# Mutating a minibinder against a DUF3846 domain-containing protein

The target is a DUF3846 domain-containing protein from Bacillota.

Target sequence: MKNTITALKIAPHKAPEEIEIINSLAALQKEVNGHIEVAYPFVDNVGLVMNEDGKFNGMALNRALRTADGEMYDIVAGTFLVVGLGEEDFCSLTDMQLNTYKEMFRAPEVFAWIDQQIIAIPEK

Starting binder sequence: SSNKAYERYVERLEEVAERRLKKLDDEEEREEEIEFLYEPFLSVLPVYKKAYPDLDVEEAKEEVKEMLEEILNQ

All structures and effects on binding described here are computed predictions, and none has been tested experimentally.

## Leu37 to Phe

Relative to the starting design, Leu37 to Phe in the binder's second helix makes the predicted interaction weaker. Leucine rests against the target's Phe56, whereas the mutant cannot be placed reliably on the target. A rigid aromatic ring may fit this spot poorly even though it is hydrophobic. Leu37 stays.

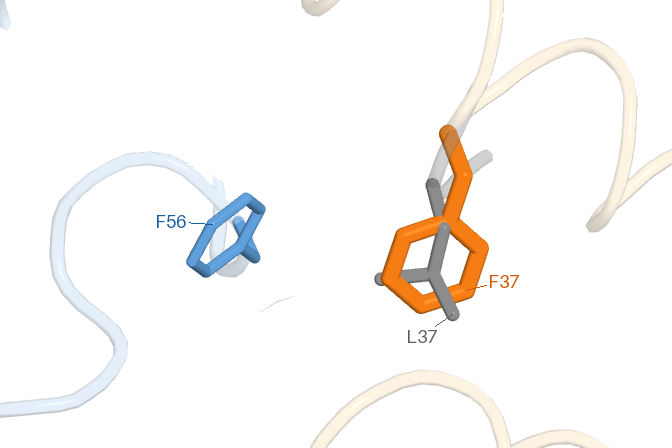
Leu37 to Phe beside target Phe56, with the old side chain in gray, the new one in orange and target residues in blue. In every panel, a dashed line is a polar contact in that particular model; a bond that most other predictions lack is treated as absent in the text.

## Arg12 to Glu and Lys50 to Pro

Should the binder carry Arg12 to Glu and Lys50 to Pro, its affinity is expected to hold steady. Arg12, in the first helix, forms salt bridges with target Glu52 and Asp53. The mutant sits differently, with Glu12 pairing with target Lys55 and still touching Phe56, though near the like charge of Asp74. This shift may compensate for the charge reversal. Position 50, in the second helix, makes little contact either way. Neither mutation is kept.

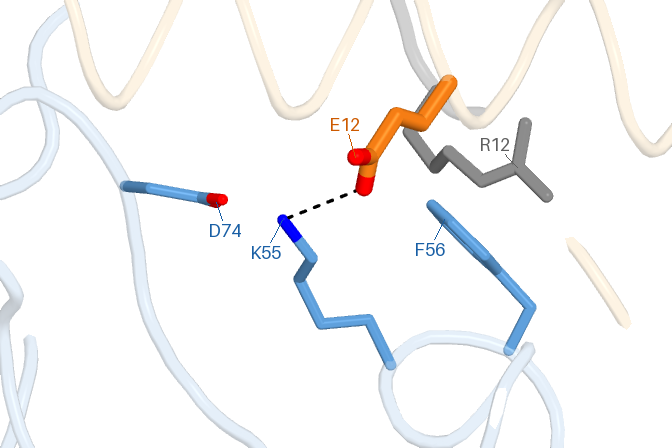
Arg12 to Glu near target Lys55, Phe56 and Asp74, with the old binder laid onto the new pose.

## Arg12 to Lys

With Arg12 to Lys, the binder is predicted to be on par with the starting design. Lysine preserves the positive charge that presumably suits target Glu52 and Asp53. The mutant's placement is uncertain, however, so we cannot tell whether the salt bridges survive. The starting design remains the best so far.

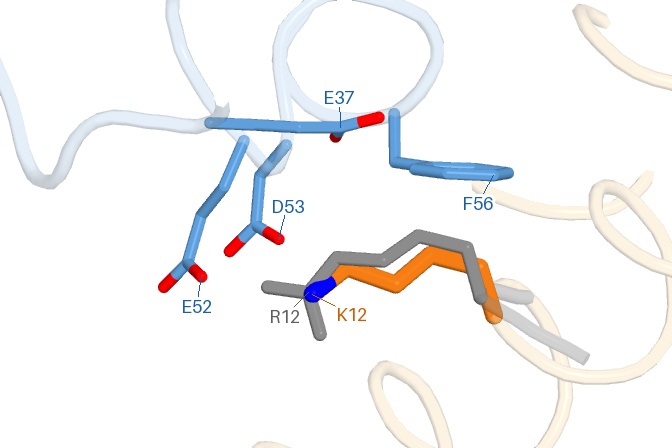
Arg12 to Lys with target Glu37, Glu52, Asp53 and Phe56.

## Pro40 to Ala

Compared with the starting design, Pro40 to Ala makes the modeled interaction much stronger. Proline only grazes target Lys55, and alanine only grazes Lys55 and Phe56. Elsewhere, binder Arg20 gains a hydrogen bond to target Asn57, while binder Ser43 loses its backbone bond to Trp113 and Arg12 its packing against Glu52.

These small exchanges hardly explain so large a gain. Position 40 lies within the second helix, and proline lacks the amide hydrogen that helical hydrogen bonding requires, so alanine plausibly gives a better-formed helix. Ala40 is carried forward.

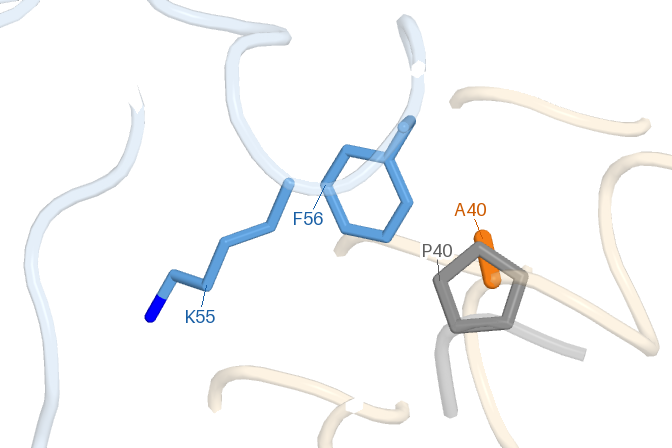
Pro40 to Ala beside target Lys55 and Phe56.

## Leu13 to Lys

If the binder takes Leu13 to Lys, its predicted affinity falls sharply. Leu13, in the first helix, lies against target Phe56, which lysine scarcely reaches. Binder Ala40 and Phe41 now meet that residue, but binder Arg20 loses both its packing and its hydrogen bond there. The likely problem is a charge placed among the nonpolar groups around the ring. Leu13 stays.

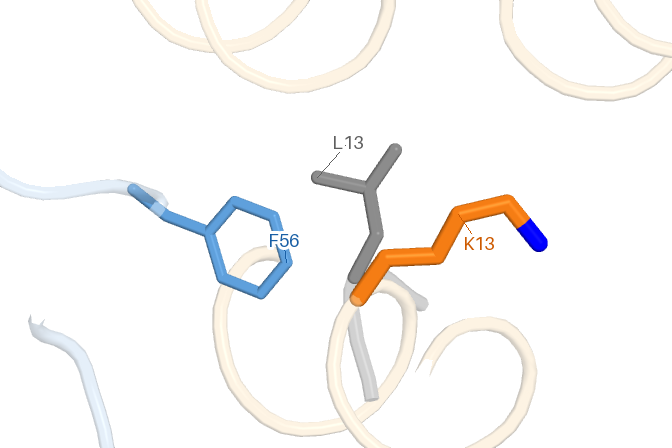
Leu13 to Lys next to target Phe56.

## Ala5 to Thr

Ala5 to Thr gives a binder predicted to match the best design so far. Either residue, early in the first helix, sits against target Asp74. Small changes elsewhere may cancel: binder Ser43 regains its bond to target Trp113, for example, while binder Tyr48 stops packing against Asp74. The mutation is not kept.

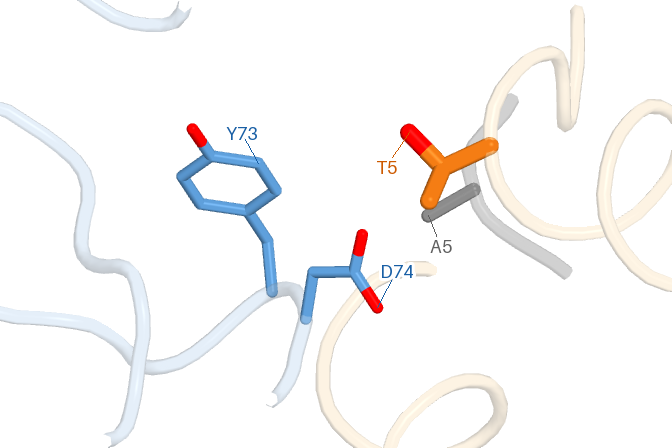
Ala5 to Thr with target Tyr73 and Asp74.

## Tyr48 to Phe

Against the best design so far, Tyr48 to Phe makes the computed interaction much weaker. From the second helix, tyrosine hydrogen bonds to target Lys55 and Asp74. Phenylalanine lacks only the hydroxyl, yet the mutant has no dependable binding geometry. That points to the hydroxyl, which can both accept and donate a hydrogen bond, as an anchor. Tyr48 is retained.

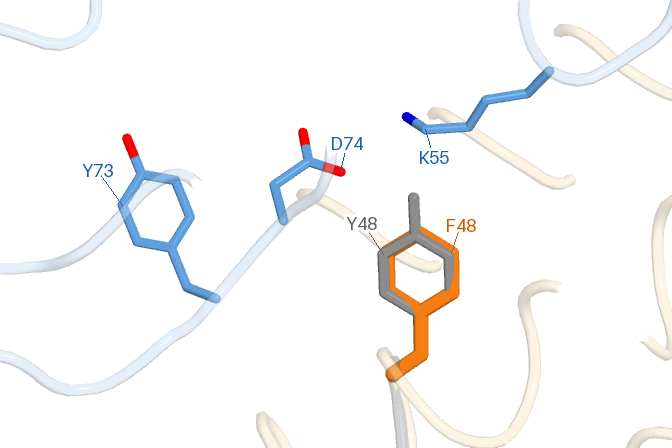
Tyr48 to Phe with target Lys55, Tyr73 and Asp74.

## Phe36 to Trp and Leu37 to Met

Should the binder carry Phe36 to Trp and Leu37 to Met, its affinity is expected to drop steeply. The contacts do not explain this: before and after, these second-helix neighbors respectively lean on target Asn57 and brush Phe56. Neither mutation can be blamed alone, and both are dropped.

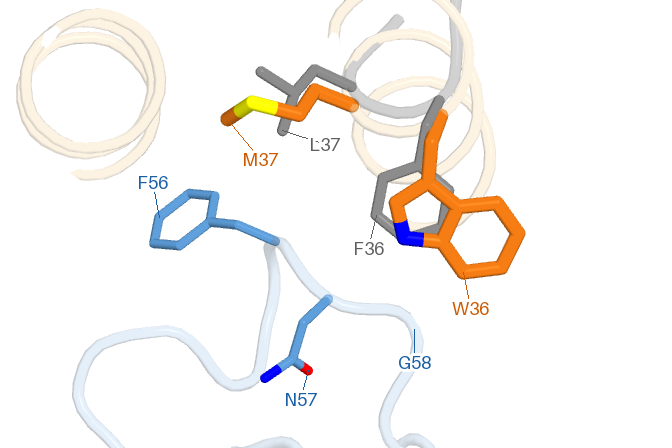
Phe36 to Trp and Leu37 to Met beside target Phe56, Asn57 and Gly58.

## Leu37 to Ala and Pro46 to Glu

Leu37 to Ala with Pro46 to Glu is predicted to give a far poorer binder than the best design so far. Leu37 lightly touches target Phe56, and Pro46, further along the second helix, nestles against target Trp113 and Ile118. The mutant's position is unresolved. Glutamate may suit that hydrophobic patch badly, though shortening Leu37 could also matter. Neither is kept.

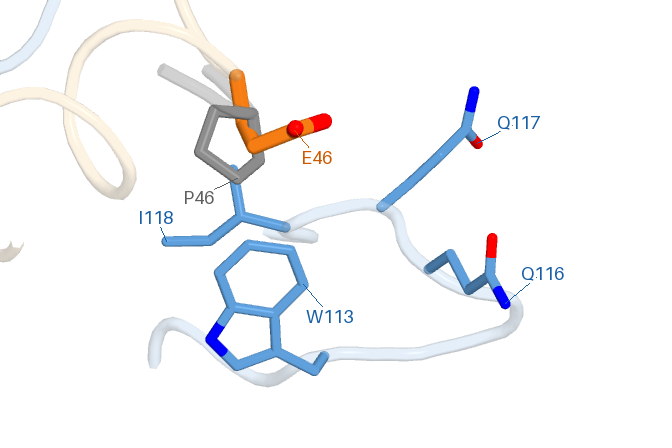
Pro46 to Glu with target Trp113, Gln116, Gln117 and Ile118.

## Arg12 to Met and Arg19 to Val

Relative to the best design so far, Arg12 to Met with Arg19 to Val greatly weakens the predicted interaction. Both first-helix arginines form salt bridges with target Asp53, and Arg12 also hydrogen bonds to the backbone of Glu52. No trustworthy complex emerges for the mutant, perhaps because this acidic loop loses two positive partners at once. Both arginines stay.

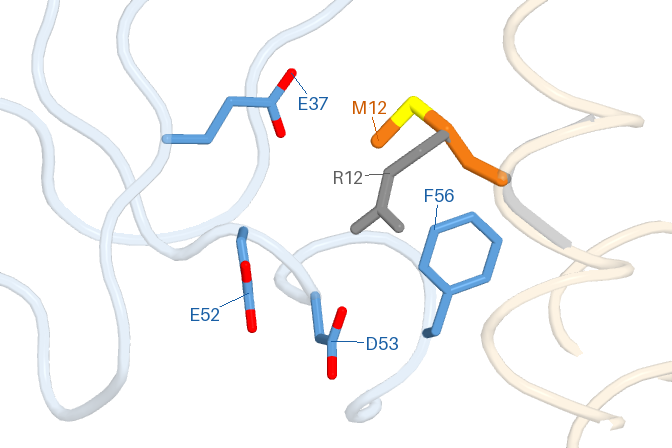
Arg12 to Met, laid onto the earlier design's pose, with target Glu37, Glu52, Asp53 and Phe56.

## Leu13 to Ala

With Leu13 to Ala in place, computed affinity holds steady. Alanine still packs against target Phe56, while neighboring contacts reshuffle: binder Arg19 gains a salt bridge to target Glu52, and binder Arg12 loses one to Asp53. Set beside the lysine mutant, this suggests that position 13 tolerates shrinking far better than it tolerates a positive charge. Leucine is retained.

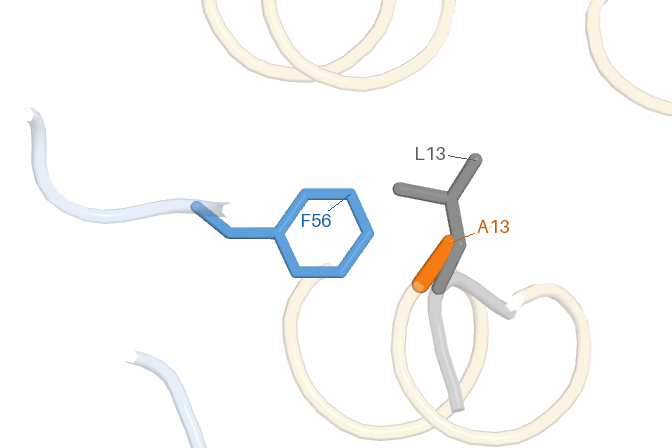
Leu13 to Ala next to target Phe56.

## Ser43 to Arg

Ser43 to Arg yields a predicted improvement over the best design so far. In that design, this second-helix serine has no consistent contact with the target. Arginine hydrogen bonds to the backbone of target Met59 and lies along Leu61 and Trp113, while its own backbone bonds to Trp113. Binder Lys50 also gains a bond to the backbone of target Ile118.

Arginine probably fits because its long stem can cover nonpolar surface while its tip reaches a backbone carbonyl. Arg43 is carried forward with Ala40.

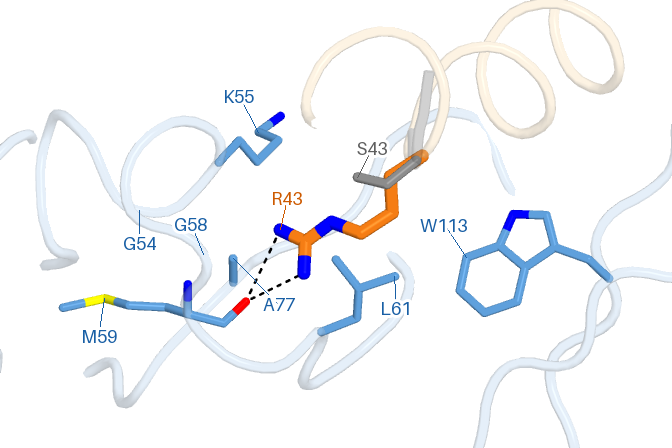
Ser43 to Arg among target residues including Met59, Leu61 and Trp113.

## Arg12 to Glu

Compared with the best design so far, Arg12 to Glu makes the modeled interaction weaker. Glutamate still touches target Phe56, but gives up the bonds to Asp53 and the Glu52 backbone and approaches the target's Glu37. Repulsion is a likely cost. The earlier mutant with this reversal may have escaped it by shifting and pairing with target Lys55. The mutation is discarded.

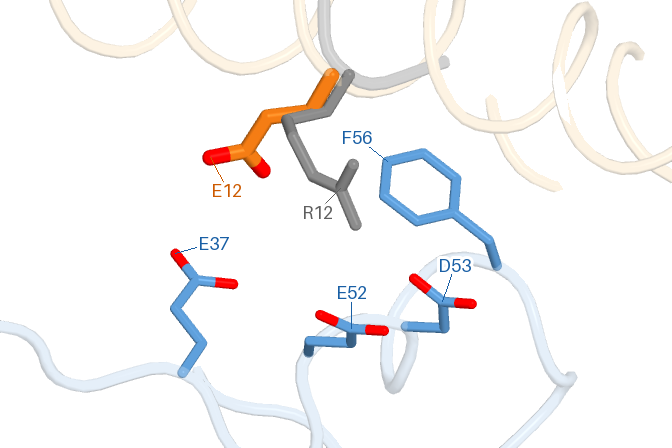
Arg12 to Glu with target Glu37, Glu52, Asp53 and Phe56.

## Val16 to Asp

Should the binder carry Val16 to Asp, its predicted affinity falls a long way. Valine, in the first helix, presses against target Phe56, and the mutant finds no convincing placement. Aspartate would bring a negative charge beside that ring and near target Asp53, both probably unfavorable. Val16 stays.

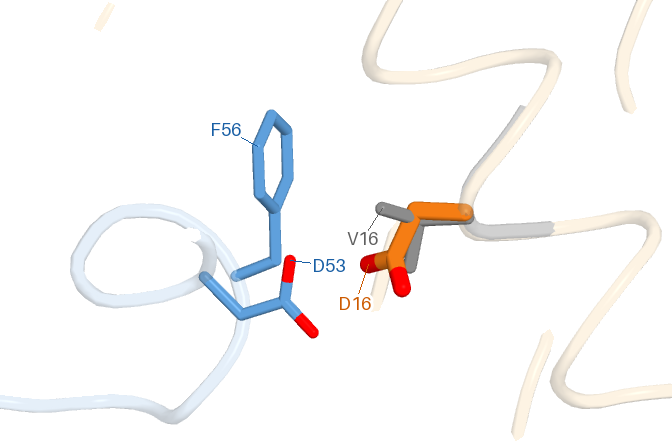
Val16 to Asp, laid onto the earlier design's pose, with target Asp53 and Phe56.

## Phe36 to Asn

Phe36 to Asn leaves the binder about level with the best design so far in the predictions. Phenylalanine rests on target Asn57, whereas asparagine makes no lasting contact. Since the loss costs so little, this contact appears dispensable. With nothing gained, Phe36 remains.

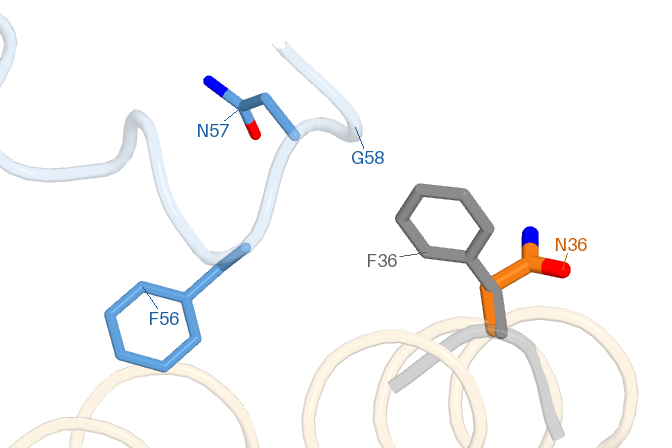
Phe36 to Asn beside target Phe56, Asn57 and Gly58.

## Val44 to Met

Relative to the best design so far, Val44 to Met makes the predicted interaction neither stronger nor weaker. Valine, in the second helix, skims target Lys55, Leu61 and Ile75. The longer methionine packs against Lys55, but binder Arg12 switches its salt bridge from target Asp53 to Glu52, and binder Arg20 loses its bond to Asn57. Gains and losses may balance, and Val44 stays.

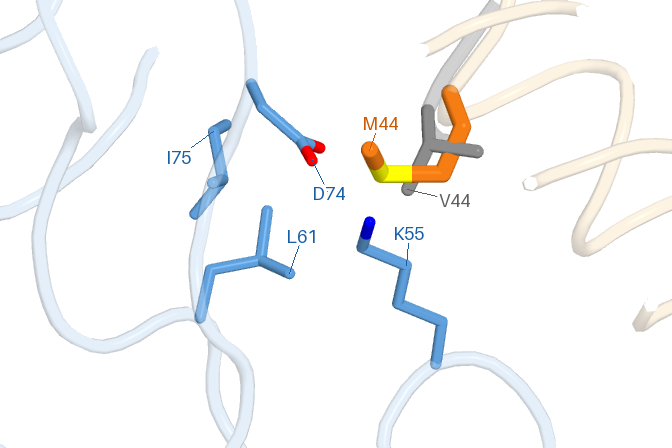
Val44 to Met with target Lys55, Leu61, Asp74 and Ile75.

## Tyr48 to Ile

If the binder carries Tyr48 to Ile, its affinity is expected to fall sharply. The mutant's docking is uncertain, but an isoleucine side chain cannot make tyrosine's hydrogen bonds to target Lys55 and Asp74. As with phenylalanine, hydrophobic bulk seems no substitute, so Tyr48 is kept.

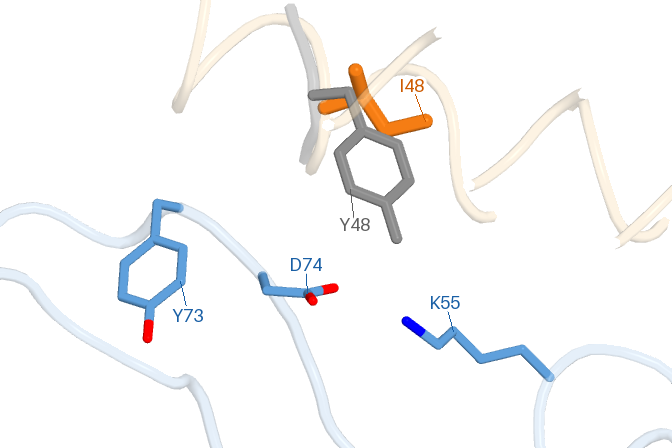
Tyr48 to Ile, laid onto the earlier design's pose, with target Lys55, Tyr73 and Asp74.

## Ala5 to Ile and Arg12 to Lys

Ala5 to Ile with Arg12 to Lys is predicted to make a better binder than the best design so far. Ala5 by now only grazes target Tyr73 and Asp74, and the larger isoleucine packs against both. Lys12 preserves arginine's contacts with target Glu52, Asp53 and Phe56 and adds a salt bridge to Glu37.

Either the fuller packing or the added charge pair could help. Lysine alone was neutral in the starting design, but that was a different background, so the credit cannot be divided. Both mutations are carried forward.

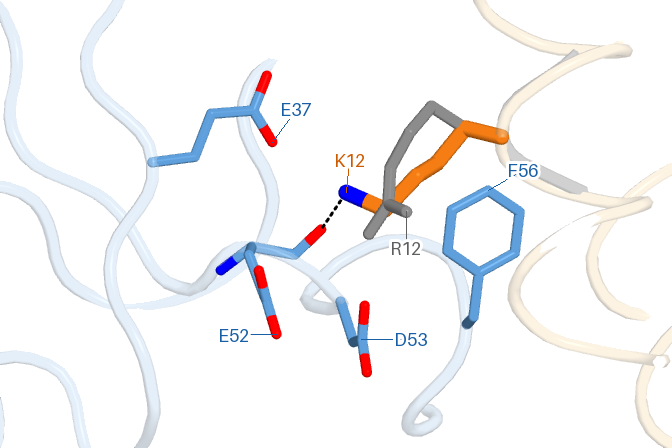
Arg12 to Lys among target Glu37, Glu52, Asp53 and Phe56.

## Arg19 to Met and Tyr48 to Met

Against the best design so far, Arg19 to Met with Tyr48 to Met makes the computed interaction far weaker. The pair removes the groups that form a salt bridge to target Asp53 and hydrogen bonds to Lys55 and Asp74, and no reliable complex results. Earlier mutants suggest that losing Tyr48 could suffice, leaving the role of Arg19 unknown. Neither mutation is kept.

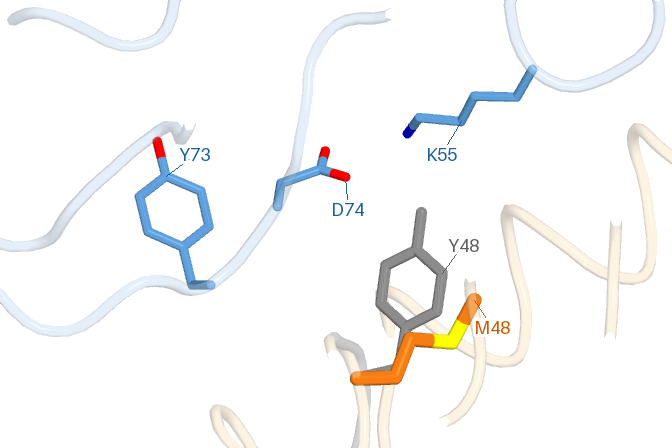
Tyr48 to Met, laid onto the earlier design's pose, with target Lys55, Tyr73 and Asp74.

## The resulting design

The best design overall carries Ala5 to Ile, Arg12 to Lys, Pro40 to Ala and Ser43 to Arg. It is predicted to bind far better than the starting design, with a confidently modeled interface.

Final binder sequence: SSNKIYERYVEKLEEVAERRLKKLDDEEEREEEIEFLYEAFLRVLPVYKKAYPDLDVEEAKEEVKEMLEEILNQ

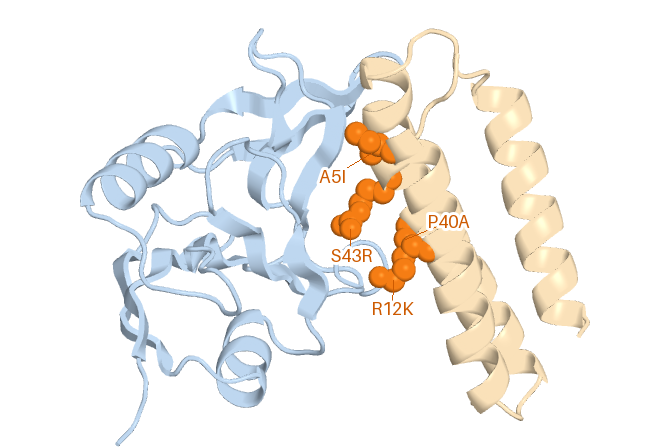
The whole final complex, with the target in pale blue, the binder in pale orange and side chains that differ from the start as orange spheres.

## What this target wants from a binder

The predictions favor nonpolar packing around target Phe56, supplied by binder Tyr9, Leu13, Val16 and Leu37. Beside this cluster they favor positive side chains: binder Lys12 and Arg19 pair with target Asp53, and Lys12 also reaches Glu37, although Arg19 is never mutated alone.

In the second helix, they favor tyrosine at 48 to bond with target Lys55 and Asp74, arginine at 43 to reach Met59, Leu61 and Trp113, and alanine over proline at 40. Binder Pro46 and Val47 cover target Ile118, and isoleucine at binder position 5 may help by covering target Tyr73.

The changes to avoid in the binder are lysine at 13, aspartate at 16, phenylalanine at 37, glutamate at 12 in this binding arrangement, and any loss of the Tyr48 hydroxyl.